# Tuning a minibinder against BlaI

The target, the bacterial transcriptional regulator BlaI: MARPKAEQPTPGELEILKVLWERGSPATVRDVMDILNGRQEPARAYTSVMSLMNVMAEKGLLRRSPHGRAFLYEPATPRDRTLRSLLGETLERAYEGSASLLVAHLLDQSAPTAEELGRIRSLLDEYESRSSEEPQQGGAPCRRPRTKRSSG

The starting binder, 71 residues long: QSYYSSKELEEALKENASIMLEILKELAEDNPYLMEKKDEFERRFDDAARRGDEKAMMSVFDELVRFLAEN

A model of the two together, with the target as the first chain:
């Protein structure tokens, strides 16, 4: 049986992943539906949420296991890995690897607060410190927040 | 990995397959091809269930899920 190509979650699938990441434990379709319906209108039908969650399991976005007469679902991949993959795909496909263009558009779009700008500035400063100590390879650099080292 | 019994898996498969087949039936209301597929999936699943063939039941269920994703 051929599996579909690498799975990027659709917007609706991402909403379900966010529910499951926040919950932090396996959930039934009804558990997920109840949370989604507490957030937005119009209310989603049970069968719609069920169909989507089973499609997500077939695509490999969720793991599915039996519990009584129902299935329990949980994300197949950790949150950070999924988010990094979505960002990396956007950077490569839409921005042709241009981090500066992506950041420019991000700032224009999100209009970050002064507090958030300060955090972004700190991240840039920390990256520059690492770059002066560690040579970069061509291709996709590793974006480590920092390295713990002995003073010395 | 979850710990579960063979009976638990069968019960979950029967319940979820029933719901998925009802969804397909609703989609098929004005589409004879989809109605024929619904009847085919239902027959195959029921046959596997009568035999107690969990592997066949799971296979039909996953195929039904994939079919609904494509249609």
């Amino acid at each position: 049986m051929a599996r579909p190509k690498a799975e990027q979650p659709t917007p609706g699938e991402l909403e379900i992943l966010k529910v499951l990441w926040e919950r932090g434990s396996p959930a039934t379709v009804r558990d997920v539906m109840d949370i989604l319906n507490g957030r937005q209108e119009p209310a989603r039908a049970y069968t719609s949420v069920m169909s989507l969650m089973n499609v997500m399991a077939e695509k490999g976005l969720l793991r599915r296991s039996p519990h009584g007469r129902a299935f329990l679902y949980e994300p197949a991949t950790p949150r950070d890995r999924t988010l990094r993959s979505l960002l990396g795909e956007t950077l490569e496909r839409a921005y042709e690897g241009s981090a500066s263009l992506l950041v420019a558009h991000l700032l224009d779009q999100s209009a970050p607060t002064a507090e958030e700008l300060g955090r972004i500035r700190s991240l840039l400063d920390e990256y520059e410190s690492r770059s002066s100590e560690e040579p970069q390879q061509g291709g996709a650099p590793c974006r480590r927040p920092r390295t713990k080292r002995s003073s010395g | 990995q979850s710990y579960y019994s063979s009976k638990e898996l069968e019960e979950a498969l029967k319940e979820n397959a029933s719901i998925m087949l009802e969804i397909l039936k609703e989609l098929a209301e004005d589409n004879p091809y989809l109605m024929e597929k619904k009847d085919e999936f239902e027959r195959r699943f029921d046959d596997a269930a009568r035999r107690g063939d969990e592997k066949a039941m799971m296979s039909v269920f996953d195929e039904l899920v994939r079919f609904l994703a494509e249609n």

The site has two parts: a helical stretch of the target from Y46 to E58, and two strands joined by a loop from R64 to F71. The binder meets it mainly with its first and third helices. Mutated positions always belong to the binder, and the residues they touch belong to the target.

All structures and binding effects here are computed, and none has been checked by experiment. Each design is compared with the parent, the best design so far.

## 1. Positions 8 and 19

Q: Binder E8 touches target H67 and hydrogen-bonds to the G68 backbone, while I19 rests on M50. Would E to T at position 8 with I to R at position 19 help or hurt?

A: Hurt, by prediction, and no reliable pose emerges. Placing a charge against methionine may be costly, as may shortening residue 8. The starting design remains the parent.

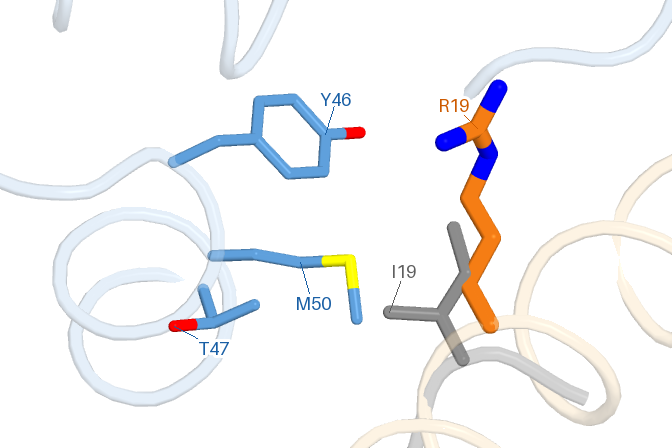
I to R at position 19 near target Y46, T47 and M50, with the old side chain gray, the new one orange and the target blue. Dashes in these pictures mark polar contacts in a single prediction; the text counts only contacts that most of the models share.

## 2. Positions 65 and 69

Q: Binder V65 touches target N54 and E58, and A69 touches V55. With V to N at position 65 and A to V at position 69, would the binder lose grip?

A: No, its predicted grip tightens. N65 hydrogen-bonds to target N54 and the S51 backbone, while V69 grazes S51 and V55. An amide plausibly suits this polar patch, though neither mutation is tested alone. Both carry forward into the new parent.

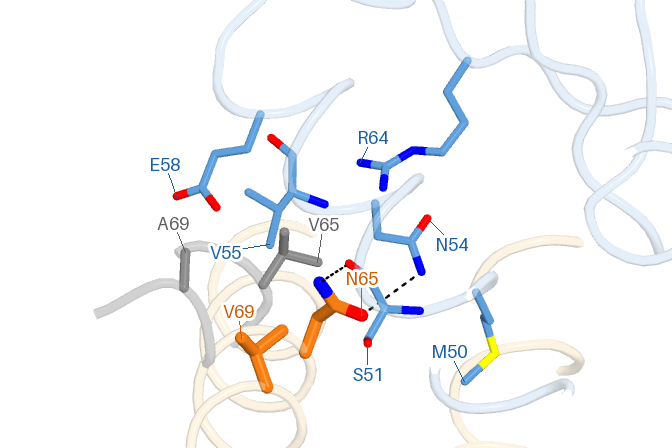
V to N at position 65 and A to V at position 69, facing target S51, N54, V55 and E58.

## 3. Positions 8 and 20

Q: Binder E8 now lies against target P66, and M20 against M50. Would E to I at position 8 with M to F at position 20 hold the target more firmly?

A: No, far less firmly in the model, with no trustworthy pose. A rigid ring may fit poorly where flexible methionine sat, but the loss of E8 could also be responsible.

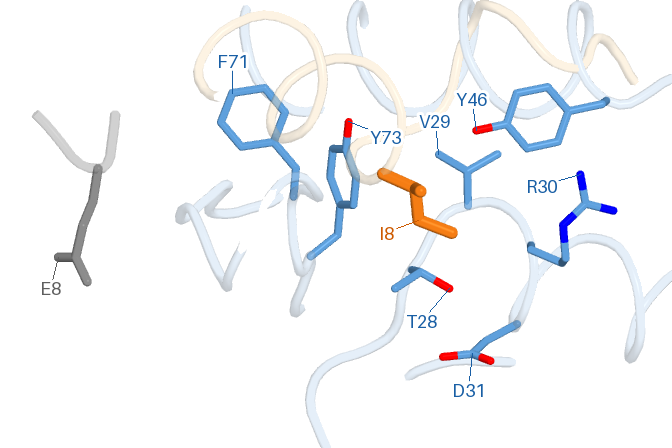
E to I at position 8, laid onto the parent's pose, with target residues including R30, Y46 and F71.

## 4. Positions 9 and 65

Q: Binder L9 nestles against target P66 and F71, and N65 bonds to S51 and N54. Do L to D at position 9 and N to V at position 65 help or hurt?

A: They hurt predicted binding badly, leaving the pose uncertain. The starting design accommodates V65, so suspicion falls on D9, which brings a charge to two nonpolar rings.

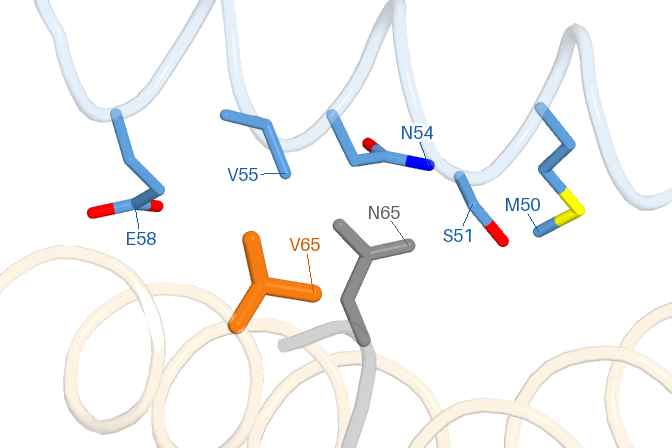
N to V at position 65, beside target S51, N54 and V55.

## 5. Positions 13 and 66

Q: Binder L13 touches target F71, and R66 forms a salt bridge with E58. Would L to M at position 13 with R to V at position 66 loosen the grip?

A: Yes, the computed grip loosens greatly, and no dependable pose remains. Valine cannot pair with glutamate's charge, a likely cost, although M13 may contribute.

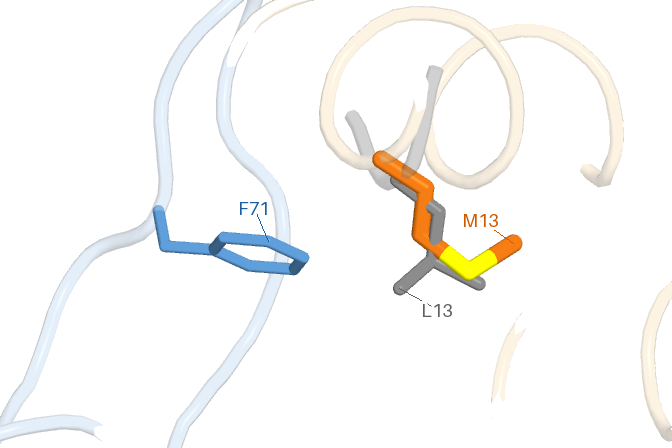
L to M at position 13, next to target F71.

## 6. Positions 9 and 13

Q: Binder L9 and L13 both touch target F71, and L9 also meets P66. Would L to Y at position 9 with L to I at position 13 give a firmer hold?

A: No, a much weaker one is predicted. Y9 keeps both partners, but I13 only brushes F71. Binder I19 gains contact with target M50, while N65 loses its bond to N54. This nonpolar patch seems to care about shape.

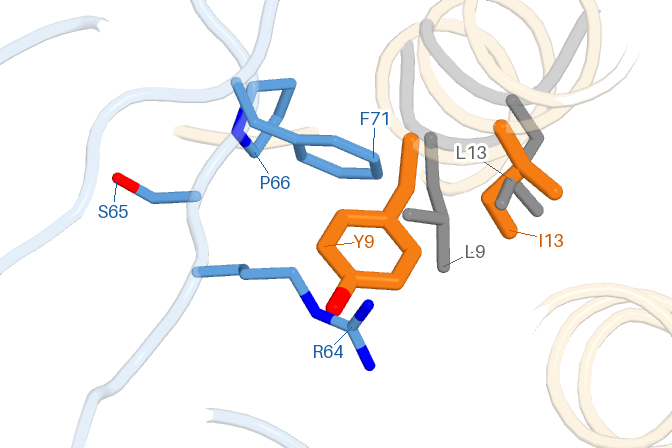
L to Y at position 9 and L to I at position 13, around target P66 and F71.

## 7. Positions 8 and 61

Q: Binder E8 touches target P66, while F61 spans N54, R64 and F71. Would E to R at position 8 with F to L at position 61 help or hurt?

A: Hurt, and heavily, in the prediction, which finds no convincing pose. Leucine may be too small to replace the ring, but the charge reversal at position 8 clouds that reading.

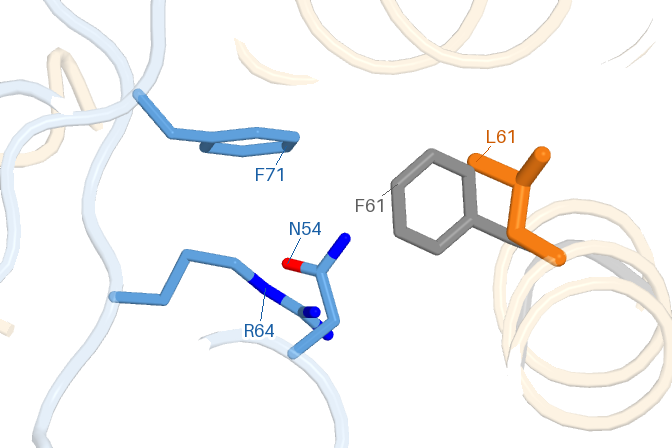
F to L at position 61, laid onto the parent's pose near target N54, R64 and F71.

## 8. Positions 8 and 16

Q: Binder E8 rests on target P66, and N16 touches F71 and hydrogen-bonds to the R69 backbone. With E to W at position 8 and N to V at position 16, does the grip slip?

A: Yes, predicted binding falls sharply and the pose is unresolved. Valine's side chain cannot make that hydrogen bond. Four replacements of E8 have now fared poorly, though always alongside another mutation.

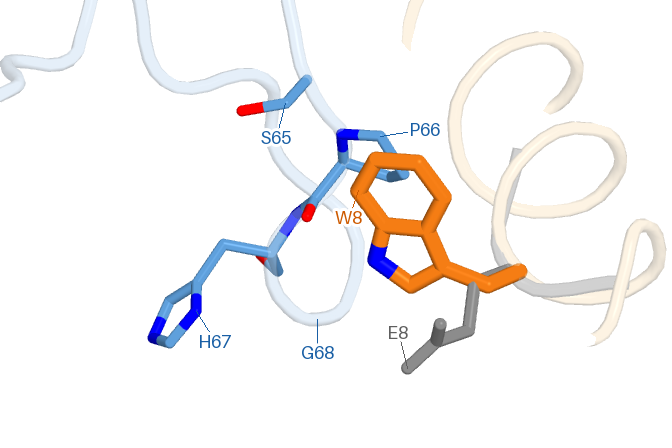
E to W at position 8, laid onto the parent's pose beside target S65, P66, H67 and G68.

## 9. Positions 65 and 66

Q: Binder N65 bonds to target S51 and N54, and R66 pairs with E58. Would N to K at position 65 with R to E at position 66 hold more firmly?

A: No, the modelled hold is far weaker, without a reliable pose. E66 would face a like charge in target E58, and lysine may be too long for position 65.

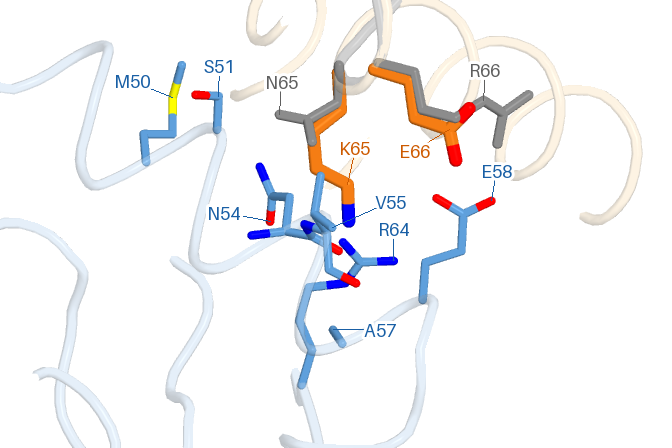
N to K at position 65 and R to E at position 66, laid onto the parent's pose near target S51, N54 and E58.

## 10. Positions 4 and 15

Q: Binder Y4 covers target S65 and P66, and E15 lies along R69. Do Y to N at position 4 and E to R at position 15 help or hurt?

A: They are predicted to hurt considerably. N4 makes no lasting contact, and R15 still lies against target R69. Lost ring packing and neighbouring positive charges could both matter.

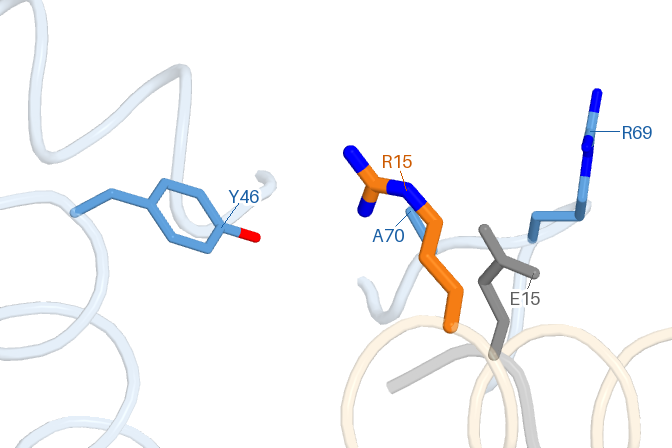
E to R at position 15, with target Y46, R69 and A70.

## 11. Positions 15 and 65

Q: Binder E15 touches target R69, and N65 bonds to S51 and N54. Would E to R at position 15 with N to H at position 65 cost grip?

A: Yes, a great deal by computation, and the pose is in doubt. Repulsion from target R69 is again plausible, and histidine may crowd the target helix.

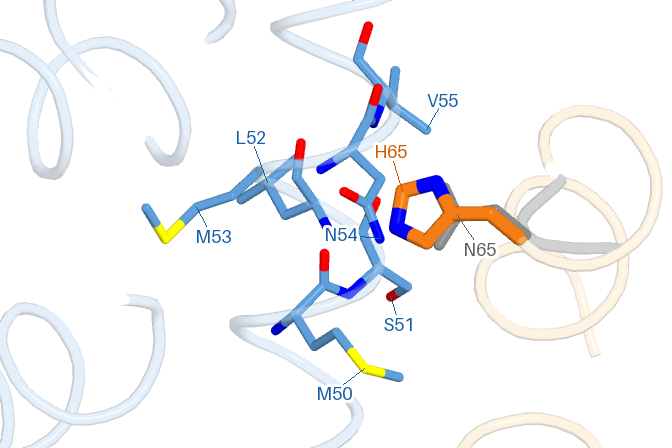
N to H at position 65, laid onto the parent's pose along target M50 to V55.

## 12. Positions 42 and 62

Q: Binder E42 has no lasting target contact. D62 forms a salt bridge with target R64 but also sits against negative E58. Would E to K at position 42 with D to N at position 62 hold more firmly?

A: Yes, more firmly, the model predicts. N62 still touches E58 but gives up the salt bridge, and K42 stays off the interface. Relief of repulsion probably outweighs the lost pairing, though K42 could act indirectly. This design becomes the parent.

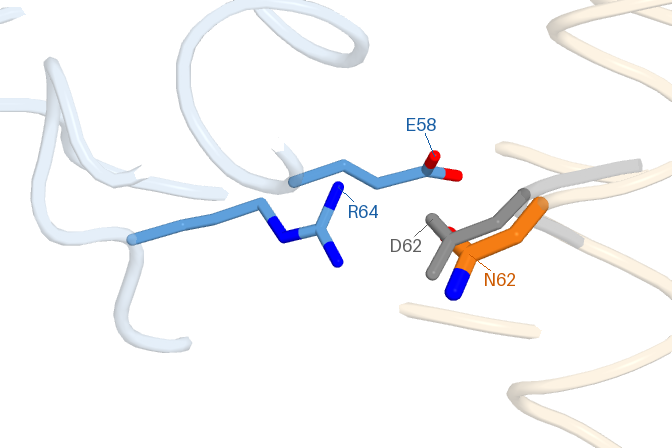
D to N at position 62, near target E58 and R64.

## 13. Positions 62 and 66

Q: Binder N62 touches target E58, with which R66 forms a salt bridge. Would N to S at position 62 with R to Q at position 66 help or hurt?

A: Hurt, according to the prediction. S62 hydrogen-bonds to E58, while Q66 merely skims V55. The new bond apparently fails to repay the lost charge pair.

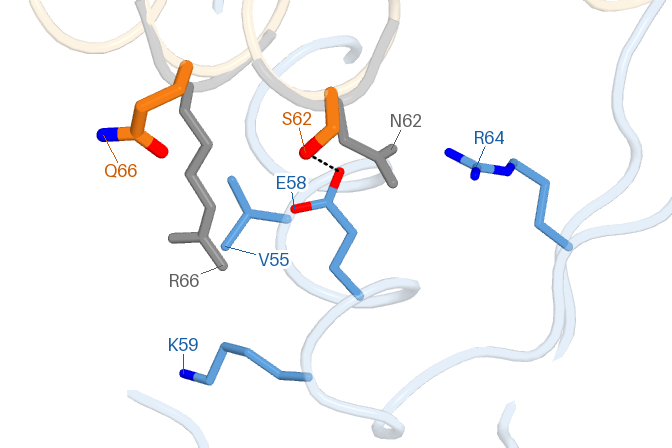
N to S at position 62 and R to Q at position 66, near target V55, E58 and R64.

## 14. Positions 20 and 23

Q: Binder M20 rests on target M50, and I23 on T47. With M to Q at position 20 and I to E at position 23, would the binder lose grip?

A: No, its computed grip tightens. Q20 touches M50 and T47 and hydrogen-bonds to the T47 backbone, while E23 keeps contact with T47. Polar side chains may suit this edge of the site.

Elsewhere, binder N16, I19 and M58 gain contact with target M50, Y46 and R64, respectively. Binder F61 leaves target F71 and N65 loses both hydrogen bonds, so those bonds appear dispensable. Both mutations enter the new parent.

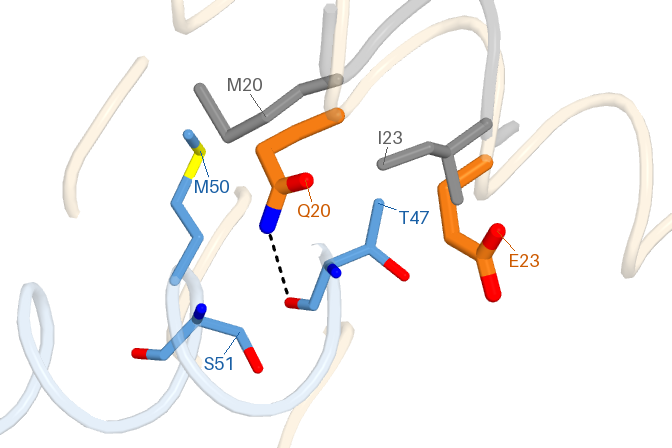
M to Q at position 20 and I to E at position 23, against target T47, M50 and S51.

## 15. Positions 16 and 62

Q: Binder N16 touches target M50 and F71 and bonds to the R69 backbone. N62 touches E58 and now bonds to R64. Would N to E at position 16 with N to Q at position 62 hold more firmly?

A: No, far less firmly, as modelled. E16 keeps its packing but bonds to target N54 instead, and Q62 loses the R64 bond. Both longer side chains may overshoot their original partners.

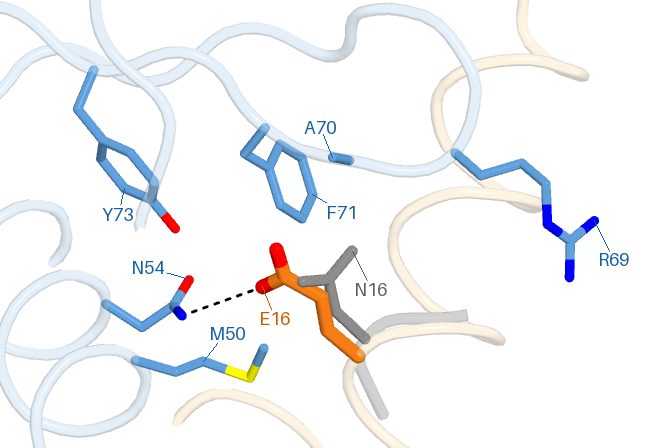
N to E at position 16, among target M50, N54, R69 and F71.

## 16. Positions 15 and 62

Q: Binder E15 now forms a salt bridge with target R69, and N62 meets E58 and R64. Do E to N at position 15 and N to L at position 62 help or hurt?

A: They hurt predicted binding severely. N15 trades the salt bridge for a bond to the R69 backbone, and L62 makes only glancing contact with N54, E58 and R64. Leucine probably suits these charged neighbours poorly.

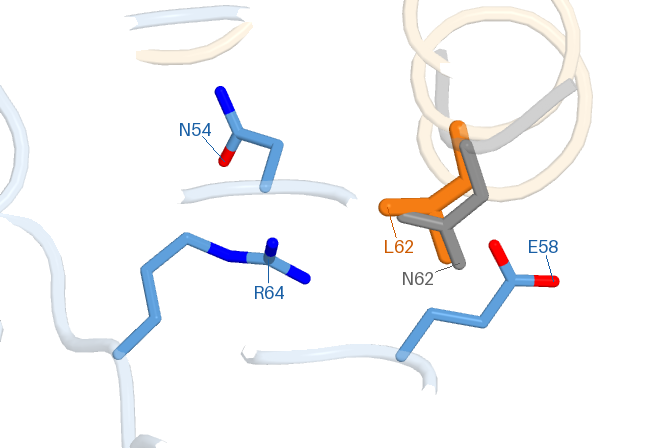
N to L at position 62, near target N54, E58 and R64.

## 17. Positions 15 and 69

Q: Binder E15 pairs with target R69, and binder V69 touches S51 and V55. Would E to A at position 15 with V to A at position 69 loosen the grip?

A: No, the predicted grip stays about the same, and the parent is kept. A15 still touches target R69, A69 grazes its two partners, and binder Q20 gains a bond to S51. Neither the salt bridge nor valine's bulk seems essential, which points toward L62 as the previous design's problem.

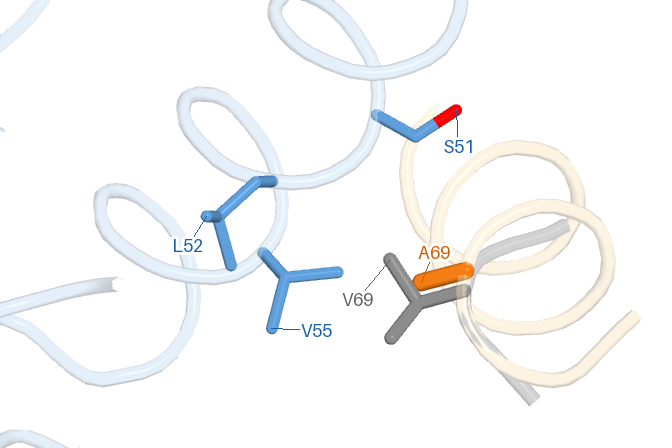
V to A at position 69, beside target S51, L52 and V55.

## 18. Positions 9 and 12

Q: Binder L9 and A12 both sit against target P66 and F71. Would L to M at position 9 with A to Y at position 12 give a firmer hold?

A: No, the expected hold is much weaker, with no credible pose. Tyrosine likely overfills the space that alanine occupies, though M9 may share the blame.

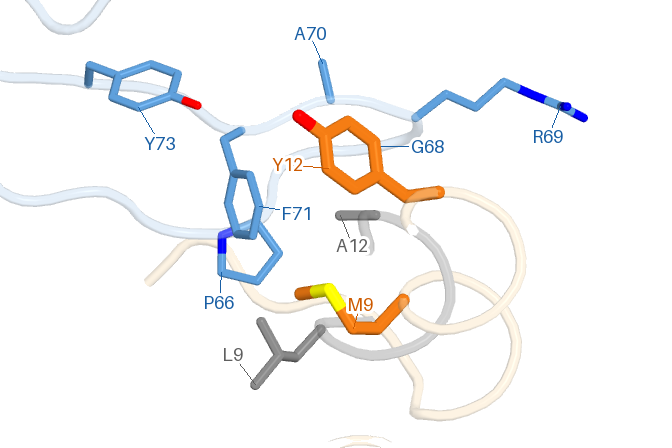
A to Y at position 12 and L to M at position 9, around target P66, R69 and F71.

## 19. Positions 12 and 13

Q: Binder A12 touches target P66 and F71, and L13 touches F71. Would A to G at position 12 with L to S at position 13 help or hurt?

A: Hurt, by a wide predicted margin. The pose shifts: G12 scarcely reaches P66, S13 still meets F71, and binder L9 loses F71. Smaller side chains probably underfill the patch, and glycine may also weaken the helix.

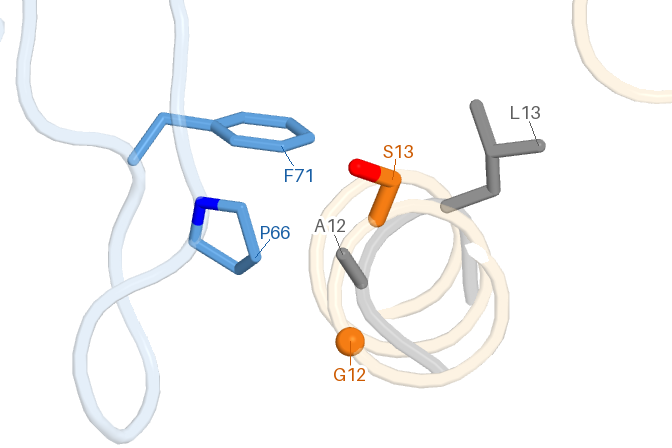
A to G at position 12 and L to S at position 13 near target P66 and F71, with the parent laid onto the new pose.

## What BlaI asks of a binder

The best overall is design 14: QSYYSSKELEEALKENASIQLEELKELAEDNPYLMEKKDEFKRRFDDAARRGDEKAMMSVFNELNRFLVEN

It carries Q20, E23, K42, N62, N65 and V69. It is predicted to bind far better than the starting design, and its modelled interface is confident.

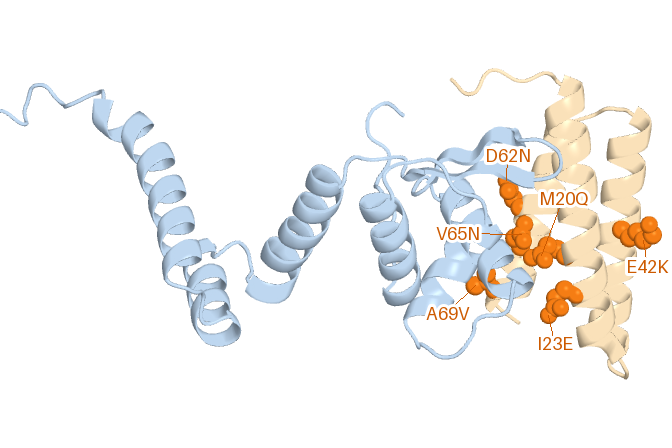
The final complex, with the target pale blue, the binder pale orange and side chains that differ from the start as orange spheres.

Mutations came in pairs, so preferences at single positions are inferences. Around target P66 and F71, the predictions favor closely fitted packing from binder Y4, L9, A12 and L13, with E8 retained and N16 reaching the target R69 backbone.

Along the target helix, they favor nonpolar binder I19 on Y46 and M50, polar Q20 and E23 near T47, and F61 and a compact N65 against N54. Near target E58, they favor a short, neutral amide at binder position 62 and a positive R66. Binder positions 15 and 69 appear to tolerate alanine.

The predictions argue against negative charge facing target E58, positive charge facing target R69, and charging, overfilling or hollowing out the binder's contact with target P66 and F71.